Editing a nanobody against the intracellular domain of an MgtE-type protein

The target is an Oscillibacter protein annotated as containing a magnesium transporter MgtE intracellular domain, and the sequence used here may be a single domain of it. The site in question lies on its helices.

Target sequence: MDDKTRQTINQLNQDPATVQRLLTSQDGRRLVEMMTQANGGAAMQQAAMSAMRGDSARITQMINQLMQSPEGAALVERINQATQK

The binder is a nanobody of 119 residues, with the loops CDR1, CDR2 and CDR3 carried on a framework.

Starting sequence: QVQLVESGGGLVQAGGSLRLSCAASGSTVSDYNMGWYRQAPGKQRELVAAILIQGTTEYADSVKGRFTISRDNAKNTVYLQMNSLKPGDTAVYYCNLLLILLLLRIQYWGQGTQVTVSS

Folding the sequences together gives this model.
Amino acid sequence: MDDKTRQTINQLNQDPATVQRLLTSQDGRRLVEMMTQANGGAAMQQAAMSAMRGDSARITQMINQLMQSPEGAALVERINQATQK
Amino acid sequence: QVQLVESGGGLVQAGGSLRLSCAASGSTVSDYNMGWYRQAPGKQRELVAAILIQGTTEYADSVKGRFTISRDNAKNTVYLQMNSLKPGDTAVYYCNLLLILLLLRIQYWGQGTQVTVSS
Repeated sequence: MDDKTRQTINQLNQDPATVQRLLTSQDGRRLVEMMTQANGGAAMQQAAMSAMRGDSARITQMINQLMQSPEGAALVERINQATQK
Repeated sequence: QVQLVESGGGLVQAGGSLRLSCAASGSTVSDYNMGWYRQAPGKQRELVAAILIQGTTEYADSVKGRFTISRDNAKNTVYLQMNSLKPGDTAVYYCNLLLILLLLRIQYWGQGTQVTVSS
């Protein structure tokens, strides 16, 4: 995961209003869809359960896999640009 | 704005039952993973039961077979049915809605409801 994406995540964690706008946006909805559809959704279920127990390693792997796809990388870049001031 | 209100706690004798409710406003519960957590005095908060967005449920080993998590989308409410209660189940119970997006932990916590199980 590149430094720009990490910076975007940090900014969003500090800005709930922007998070709400992102979650209702077309790009935000597509991101949620991509993360929930990967490998038939089983990987996201396992990642969510681990995170609920306090282990974020599987979520990090899913983000890295998302960034490997052309659509995922482009979507993250658009989100990074939309959150820059 | 999302608000979570837990209810249904109280004092109950061992072997008894309680049903906890977590009523949500400002969000749709079926769009989130949901967990019931509990914290006894001097202990770390622990996950008791979870229901994922797709409906899959999981339970802590200490409550399997005794507790059931469920969701009523029409009432925008998540429940924890607790049967065969033991003194060791005494704790403050919290509900949590969780959505993870790009390492964002979008989560909301209720204020908690006390469950006390007497012997």

Residues are numbered sequentially along each chain, with no antibody numbering scheme. Every effect described rests on how a model scores the interface it predicts, so structures and outcomes alike are computed, not measured.

Each design is made from the best one so far, called the template, and compared with it. The first template is the starting nanobody, which has no reliably predicted position on the target.

What does L101P, a proline in CDR3, do? Result: the design ranks about the same, and the edit is not kept. Proline restricts the backbone in a way leucine does not, but neither version docks convincingly enough for contacts to be compared.

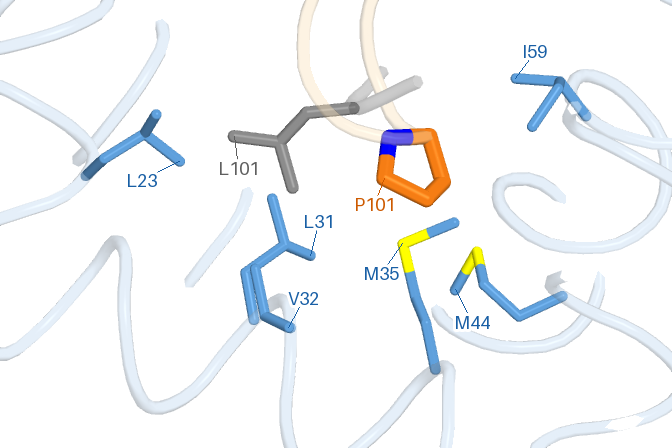
L101P is shown with the old side chain in gray, the new one in orange, and target residues including L23, L31 and V32 in blue. The close-ups each come from a single predicted structure, whose polar contacts are dashed; some don't hold up in repeat predictions, and the text doesn't count them.

How does A50W in CDR2 fare with R105N in CDR3? Result: the pair is inferior by the score and is dropped. One edit adds a bulky ring and the other removes a positive charge. With no dependable pose, the loss cannot be traced to either.

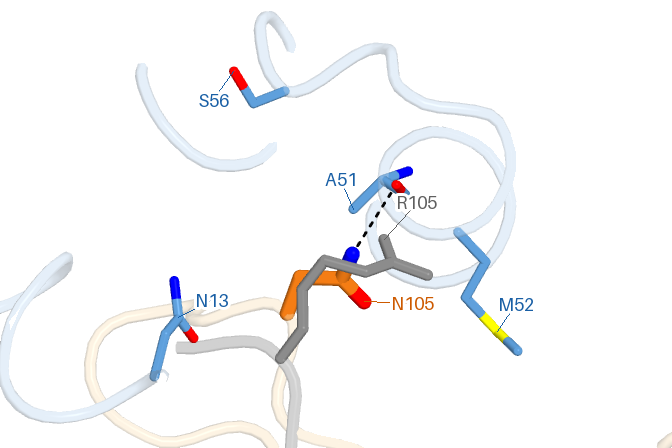
R105N is shown with target residues N13, A51, M52 and S56.

What about L103M alone, in CDR3? Result: the ranking is essentially unchanged, and the template stays. Methionine is nonpolar like leucine, though unbranched and more flexible, and the nanobody's placement remains uncertain.

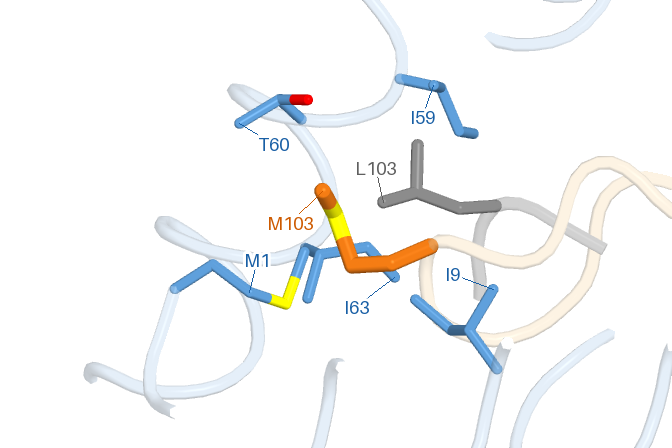
L103M appears beside target residues M1, I9, I59, T60 and I63.

What happens when CDR3 takes L101T, L103M and R105I together? Result: the design is about level with the template and is not adopted. The loop gains a hydroxyl and loses a charge, still without settling on a clear position against the target.

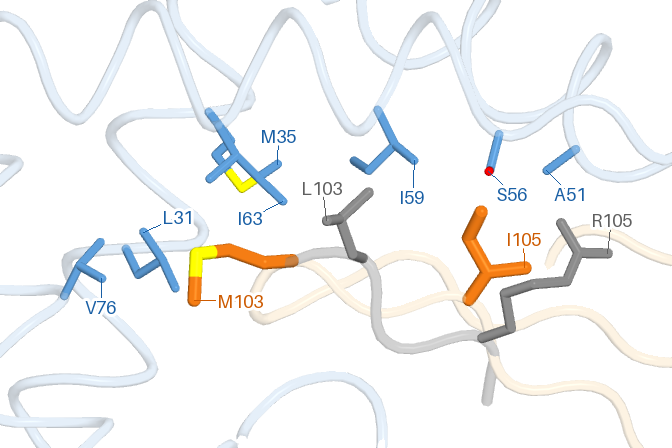
L103M and R105I are drawn with target residues including L31, A51, I59 and I63, with the old binder laid onto the new pose.

How do N33R in CDR1 and T56L in CDR2 affect things? Result: this design is expected to be a weaker binder, and it is set aside. Two small polar side chains give way to a long charged one and a nonpolar one, but there are no trustworthy contacts to explain the decline.

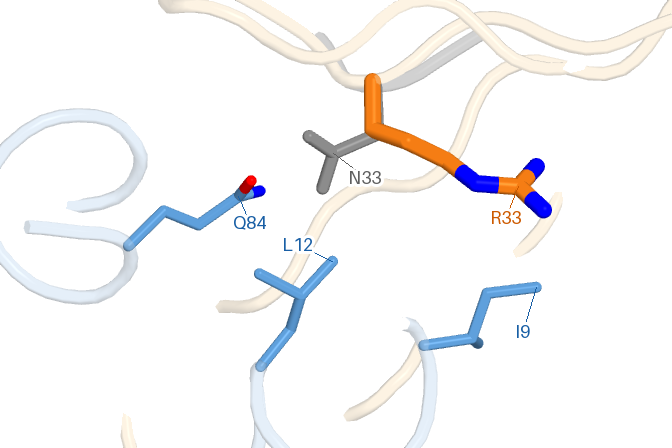
N33R is shown with target residues I9, L12 and Q84, with the old binder overlaid on the new pose.

What follows from G35R, at the end of CDR1? Result: the design ranks worse, so glycine stays. A long, charged side chain may be hard to fit where there was none, though this is an inference from chemistry without a reliable pose behind it.

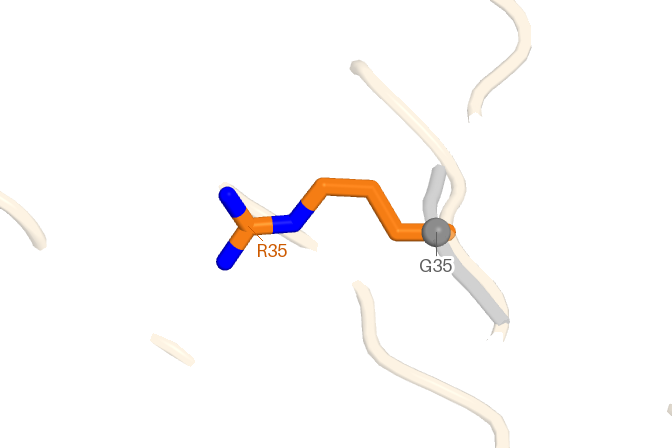
G35R is shown with the old binder laid onto the new pose and no target residue near enough to draw.

What of L52S in CDR2, with L103W and Y108N in CDR3? Result: by the score, the combination is inferior and is not kept. It makes two side chains smaller and more polar while enlarging a third. The pose is again too uncertain to show which matters.

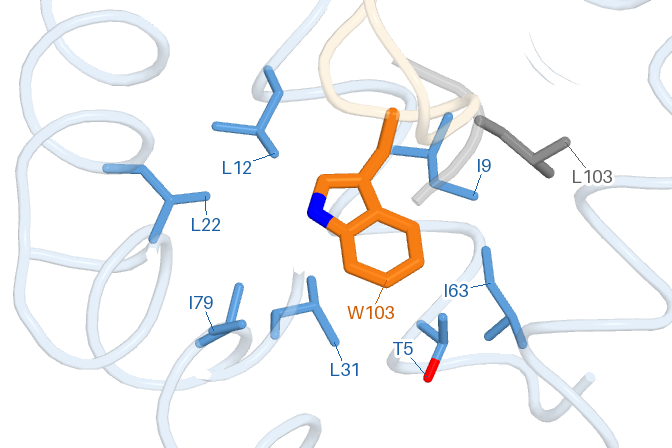
L103W is drawn among target residues including I9, L12, L31 and I63.

How does M34A in CDR1 fare with R105I in CDR3? Result: the design ranks better and becomes the template. There is now a credible pose, in which the binder's I105 rests against target I59 and its A34 grazes target M52.

Isoleucine against isoleucine is a natural match, since it buries nonpolar surface without the cost of burying arginine's charge. Still, neither edit is tested alone, and R105I was part of an earlier combination that made no difference, so the gain belongs to the pair.

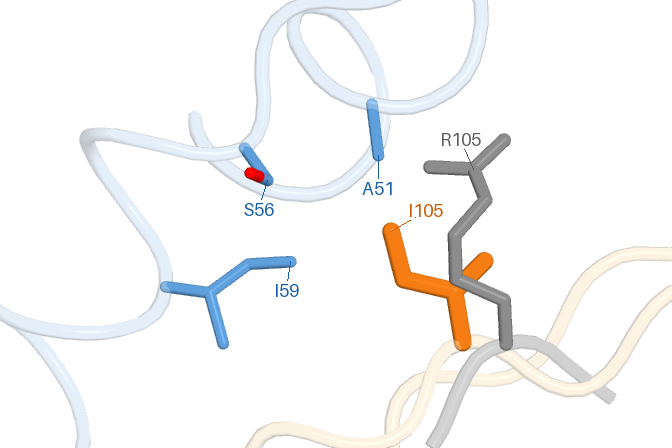
R105I is shown with target residues A51, S56 and I59.

What does L103M do on this template? Result: the score hardly moves, and leucine stays. The binder's L103 lies against target M1, I9, I59, T60 and I63, and methionine keeps all of these except I59. The two side chains appear to fill this mostly nonpolar patch about equally well.

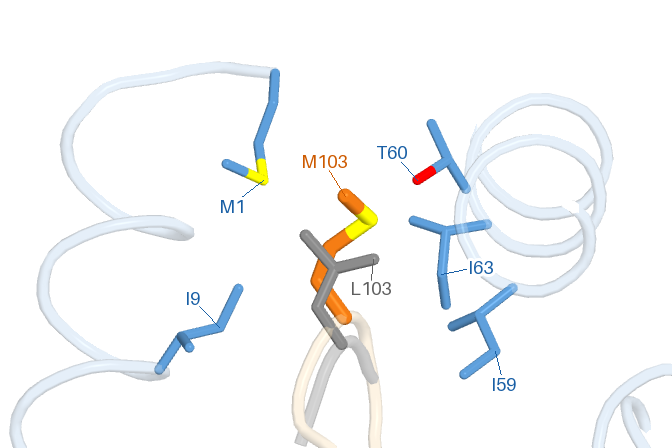
L103M is drawn against target residues M1, I9, I59, T60 and I63.

What about L101T by itself? Result: the design is far superior by the score and is the new template. The binder's L101 presses against target L22 and L31, whereas T101 only brushes target L23 and V32.

The pose also shifts. The binder's L102 leaves target L31 and settles against target V19, L22 and L23. Meanwhile, binder L52 loses its contact with target M49, and binder L99 its contact with target L23. One reading is that the smaller threonine lets the loop reseat, so that its neighbour fills the nonpolar patch. Context seems to matter, because neither proline at this position nor the earlier combination containing L101T helped the starting nanobody.

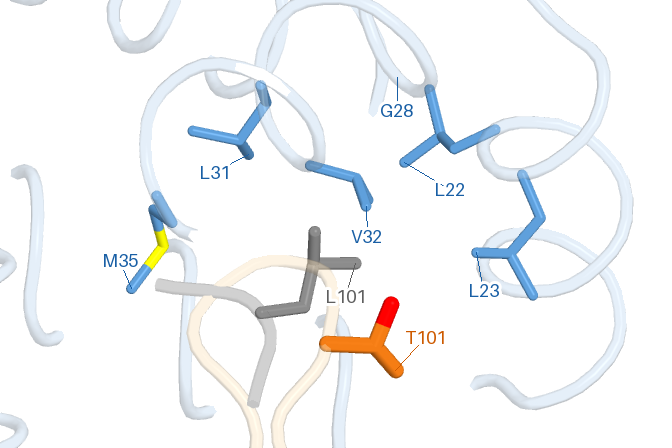
L101T appears with target residues including L22, L23, L31 and V32.

What comes of T28D in CDR1, plus L99K and L103M in CDR3? Result: this design is expected to be a stronger binder, and all three edits pass into the template. Binder positions 28 and 99 make no lasting contact with the target before or after. At binder position 103, methionine keeps leucine's contacts with target I9, L31 and I63, gives up M35, and reaches T5 and V76.

A flexible side chain may suit the shifted pose, although L103M alone was neutral on both earlier templates. The new charges could also act indirectly, so no single edit can claim the gain.

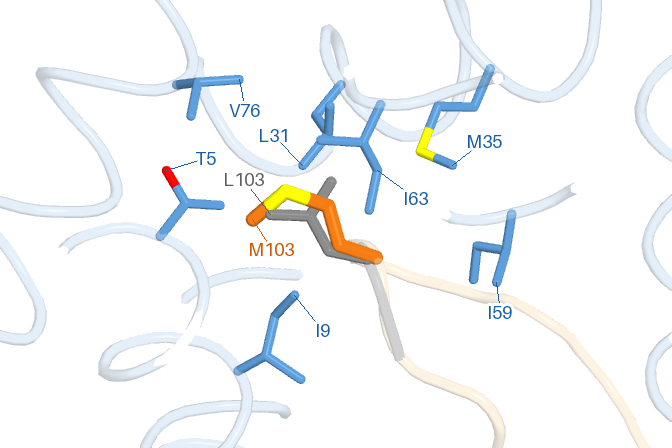
L103M is shown among target residues including T5, I9, L31, I63 and V76.

How does CDR3 respond to L98F and L104F? Result: the design ranks far worse and is discarded. In the template, binder L98 sits against target A51 and M52, and binder L104 against target I9 and L12. With the phenylalanines, there is no longer a dependable pose. Both positions stay nonpolar, which suggests that a rigid ring is the wrong size or shape for at least one.

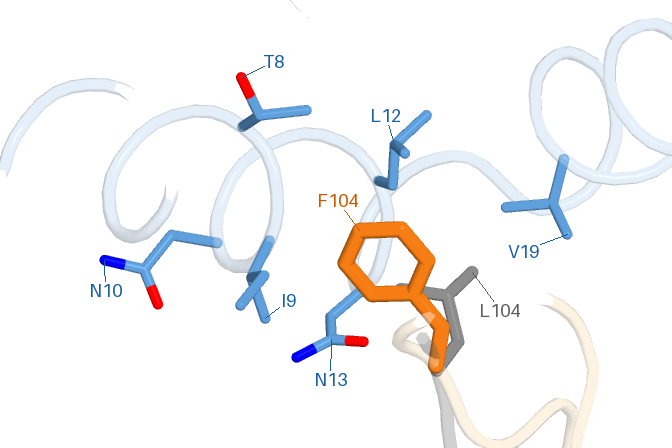
L104F is drawn with target residues including I9, L12, N13 and V19.

What does I100T do, in the same loop? Result: a much weaker binder is expected, so isoleucine stays. The binder's I100 nestles among target M44, A47, A48 and I59, while the threonine version cannot be placed with confidence. Threonine branches like isoleucine but is shorter and carries a hydroxyl, which probably finds no good partner among these nonpolar side chains. As this is a lone edit, the loss can be assigned to this position.

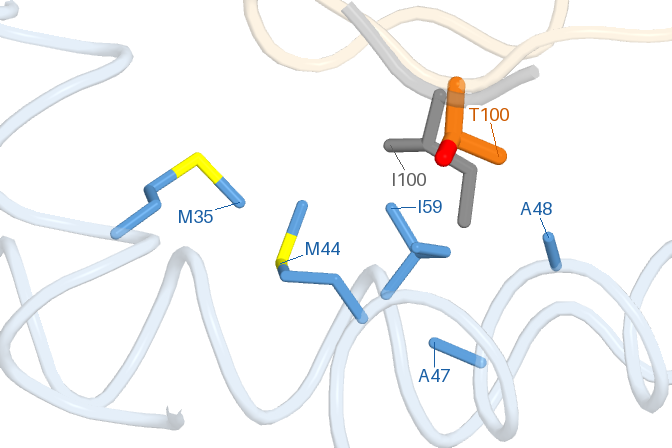
I100T is shown with target residues M35, M44, A47, A48 and I59.

What happens with N33Y, E58L and L102W, one edit in each CDR? Result: the design is far inferior by the score, and none of the edits is kept. In the template, binder N33 lightly touches target A48 and M52, binder E58 leans on target M49, and binder L102 fits among target V19, L22, L23, G28 and V32. After the edits, the pose becomes uncertain. Tryptophan may be too large for the space leucine fills, but the other two edits could contribute as well.

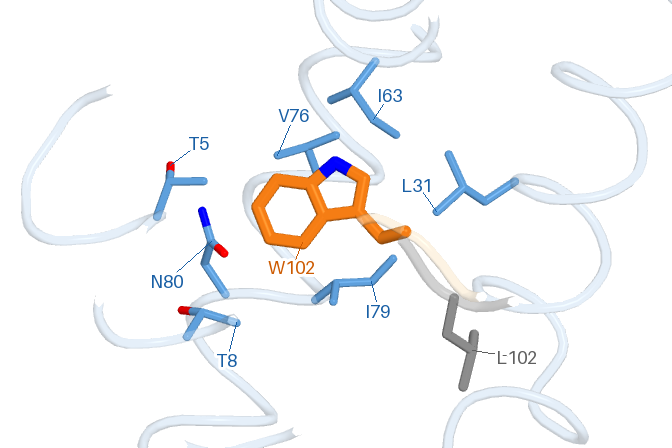
L102W appears with target residues including T5, L31, I63 and V76.

How do the CDR3 neighbours L102I and M103A fare? Result: the design ranks far worse, and the template stands. Binder I102 holds on to target L22 and L23 and adds L31, but loses V19, G28 and V32. Binder A103 keeps target I9 and I63 while losing T5, L31 and V76.

Elsewhere, binder L52 regains target M49, and binder T56 forms a hydrogen bond with target Q45. These additions apparently cannot make up for the thinner packing in CDR3.

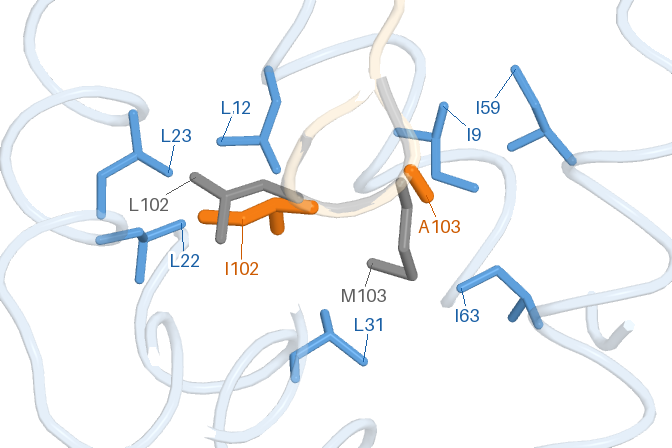
L102I and M103A are drawn with target residues including I9, L22, L23, L31 and I63.

What about A34I in CDR1 with M103V in CDR3? Result: this is expected to be a far weaker binder, and it is not adopted. Binder position 34 only skims target M52 either way. Valine at binder position 103, like alanine, retains target I9 and I63 but misses T5, L31 and V76.

Binder L102 also trades target V19 for L31, while binder L52 and T101 settle onto target M49 and L23, respectively. A short side chain at position 103 is a plausible cause of both this loss and the previous one, though each comes with a second edit.

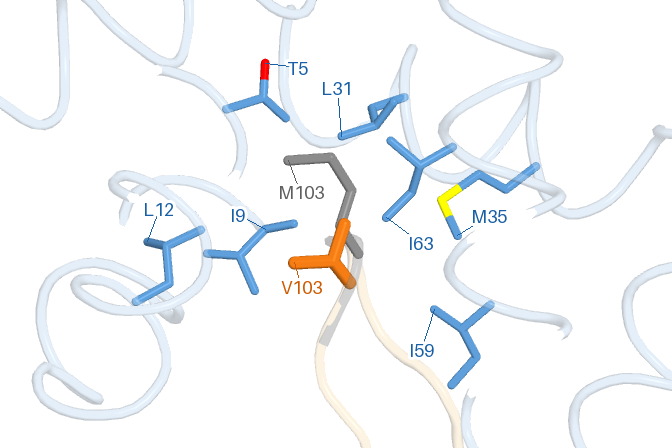
M103V is shown with target residues including T5, I9, L31 and I63.

What is the effect of A50G in CDR2 with L104N in CDR3? Result: the score puts this design far below the template, which is retained. Binder A50 normally meets target M49 and M52, and binder L104 covers target I9 and L12, but the edited nanobody has no reliable placement. Glycine removes a methyl group and asparagine offers a polar amide to a nonpolar patch, so either could be responsible.

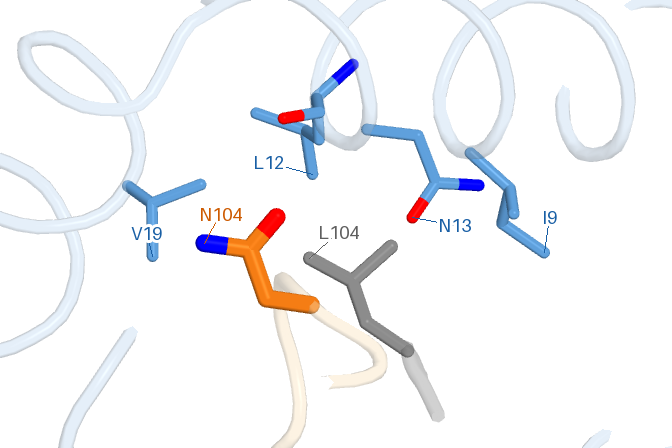
L104N is shown with target residues I9, L12, N13 and V19, with the variant laid onto the template's pose.

The best design overall carries T28D, M34A, L99K, L101T, L103M and R105I. It ranks far better than the starting nanobody, and its interface is predicted with confidence.

Final sequence: QVQLVESGGGLVQAGGSLRLSCAASGSDVSDYNAGWYRQAPGKQRELVAAILIQGTTEYADSVKGRFTISRDNAKNTVYLQMNSLKPGDTAVYYCNLLKITLMLIIQYWGQGTQVTVSS

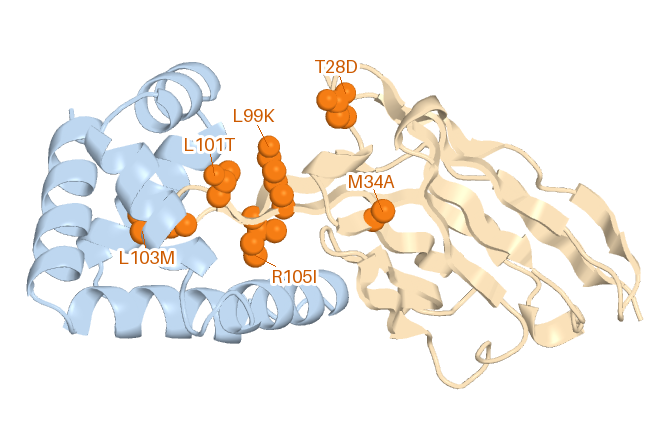
The whole final complex is shown with the target in pale blue, the binder in pale orange, and side chains that differ from the start as orange spheres.

For this target, the predictions favor a CDR3 that lays nonpolar side chains across the helices. Binder I100 has the most direct support, sitting among target M44, A47, A48 and I59. Binder L102 fills the patch around target V19, L22 and L23, and binder M103 supplies the length to reach target T5, L31 and V76. Binder L104 covers target I9 and L12, while binder L98 and I105 between them cover target A51, M52 and I59. Binder position 101 is an exception, where a lightly touching threonine is strongly preferred to leucine.

Outside CDR3, the modelled contacts gather on target Q45, M49 and M52. Binder L52 and Q54 meet the first, E58 and A50 the second, and A50 and framework L47 the third. The binder's framework Y37 adds a hydrogen bond to the backbone of target M52. The added charges at binder positions 28 and 99 make no steady contact with the target.

The predictions most clearly disfavor a smaller, polar side chain at binder position 100, and arginine at 35 also ranks worse on the starting nanobody. From combined edits, and so less certainly, they argue against aromatic rings at 98, 102 and 104, short side chains at 103, glycine at 50 and asparagine at 104. They favor nonpolar, non-aromatic side chains at the CDR3 packing positions, each sized to its own patch of the target.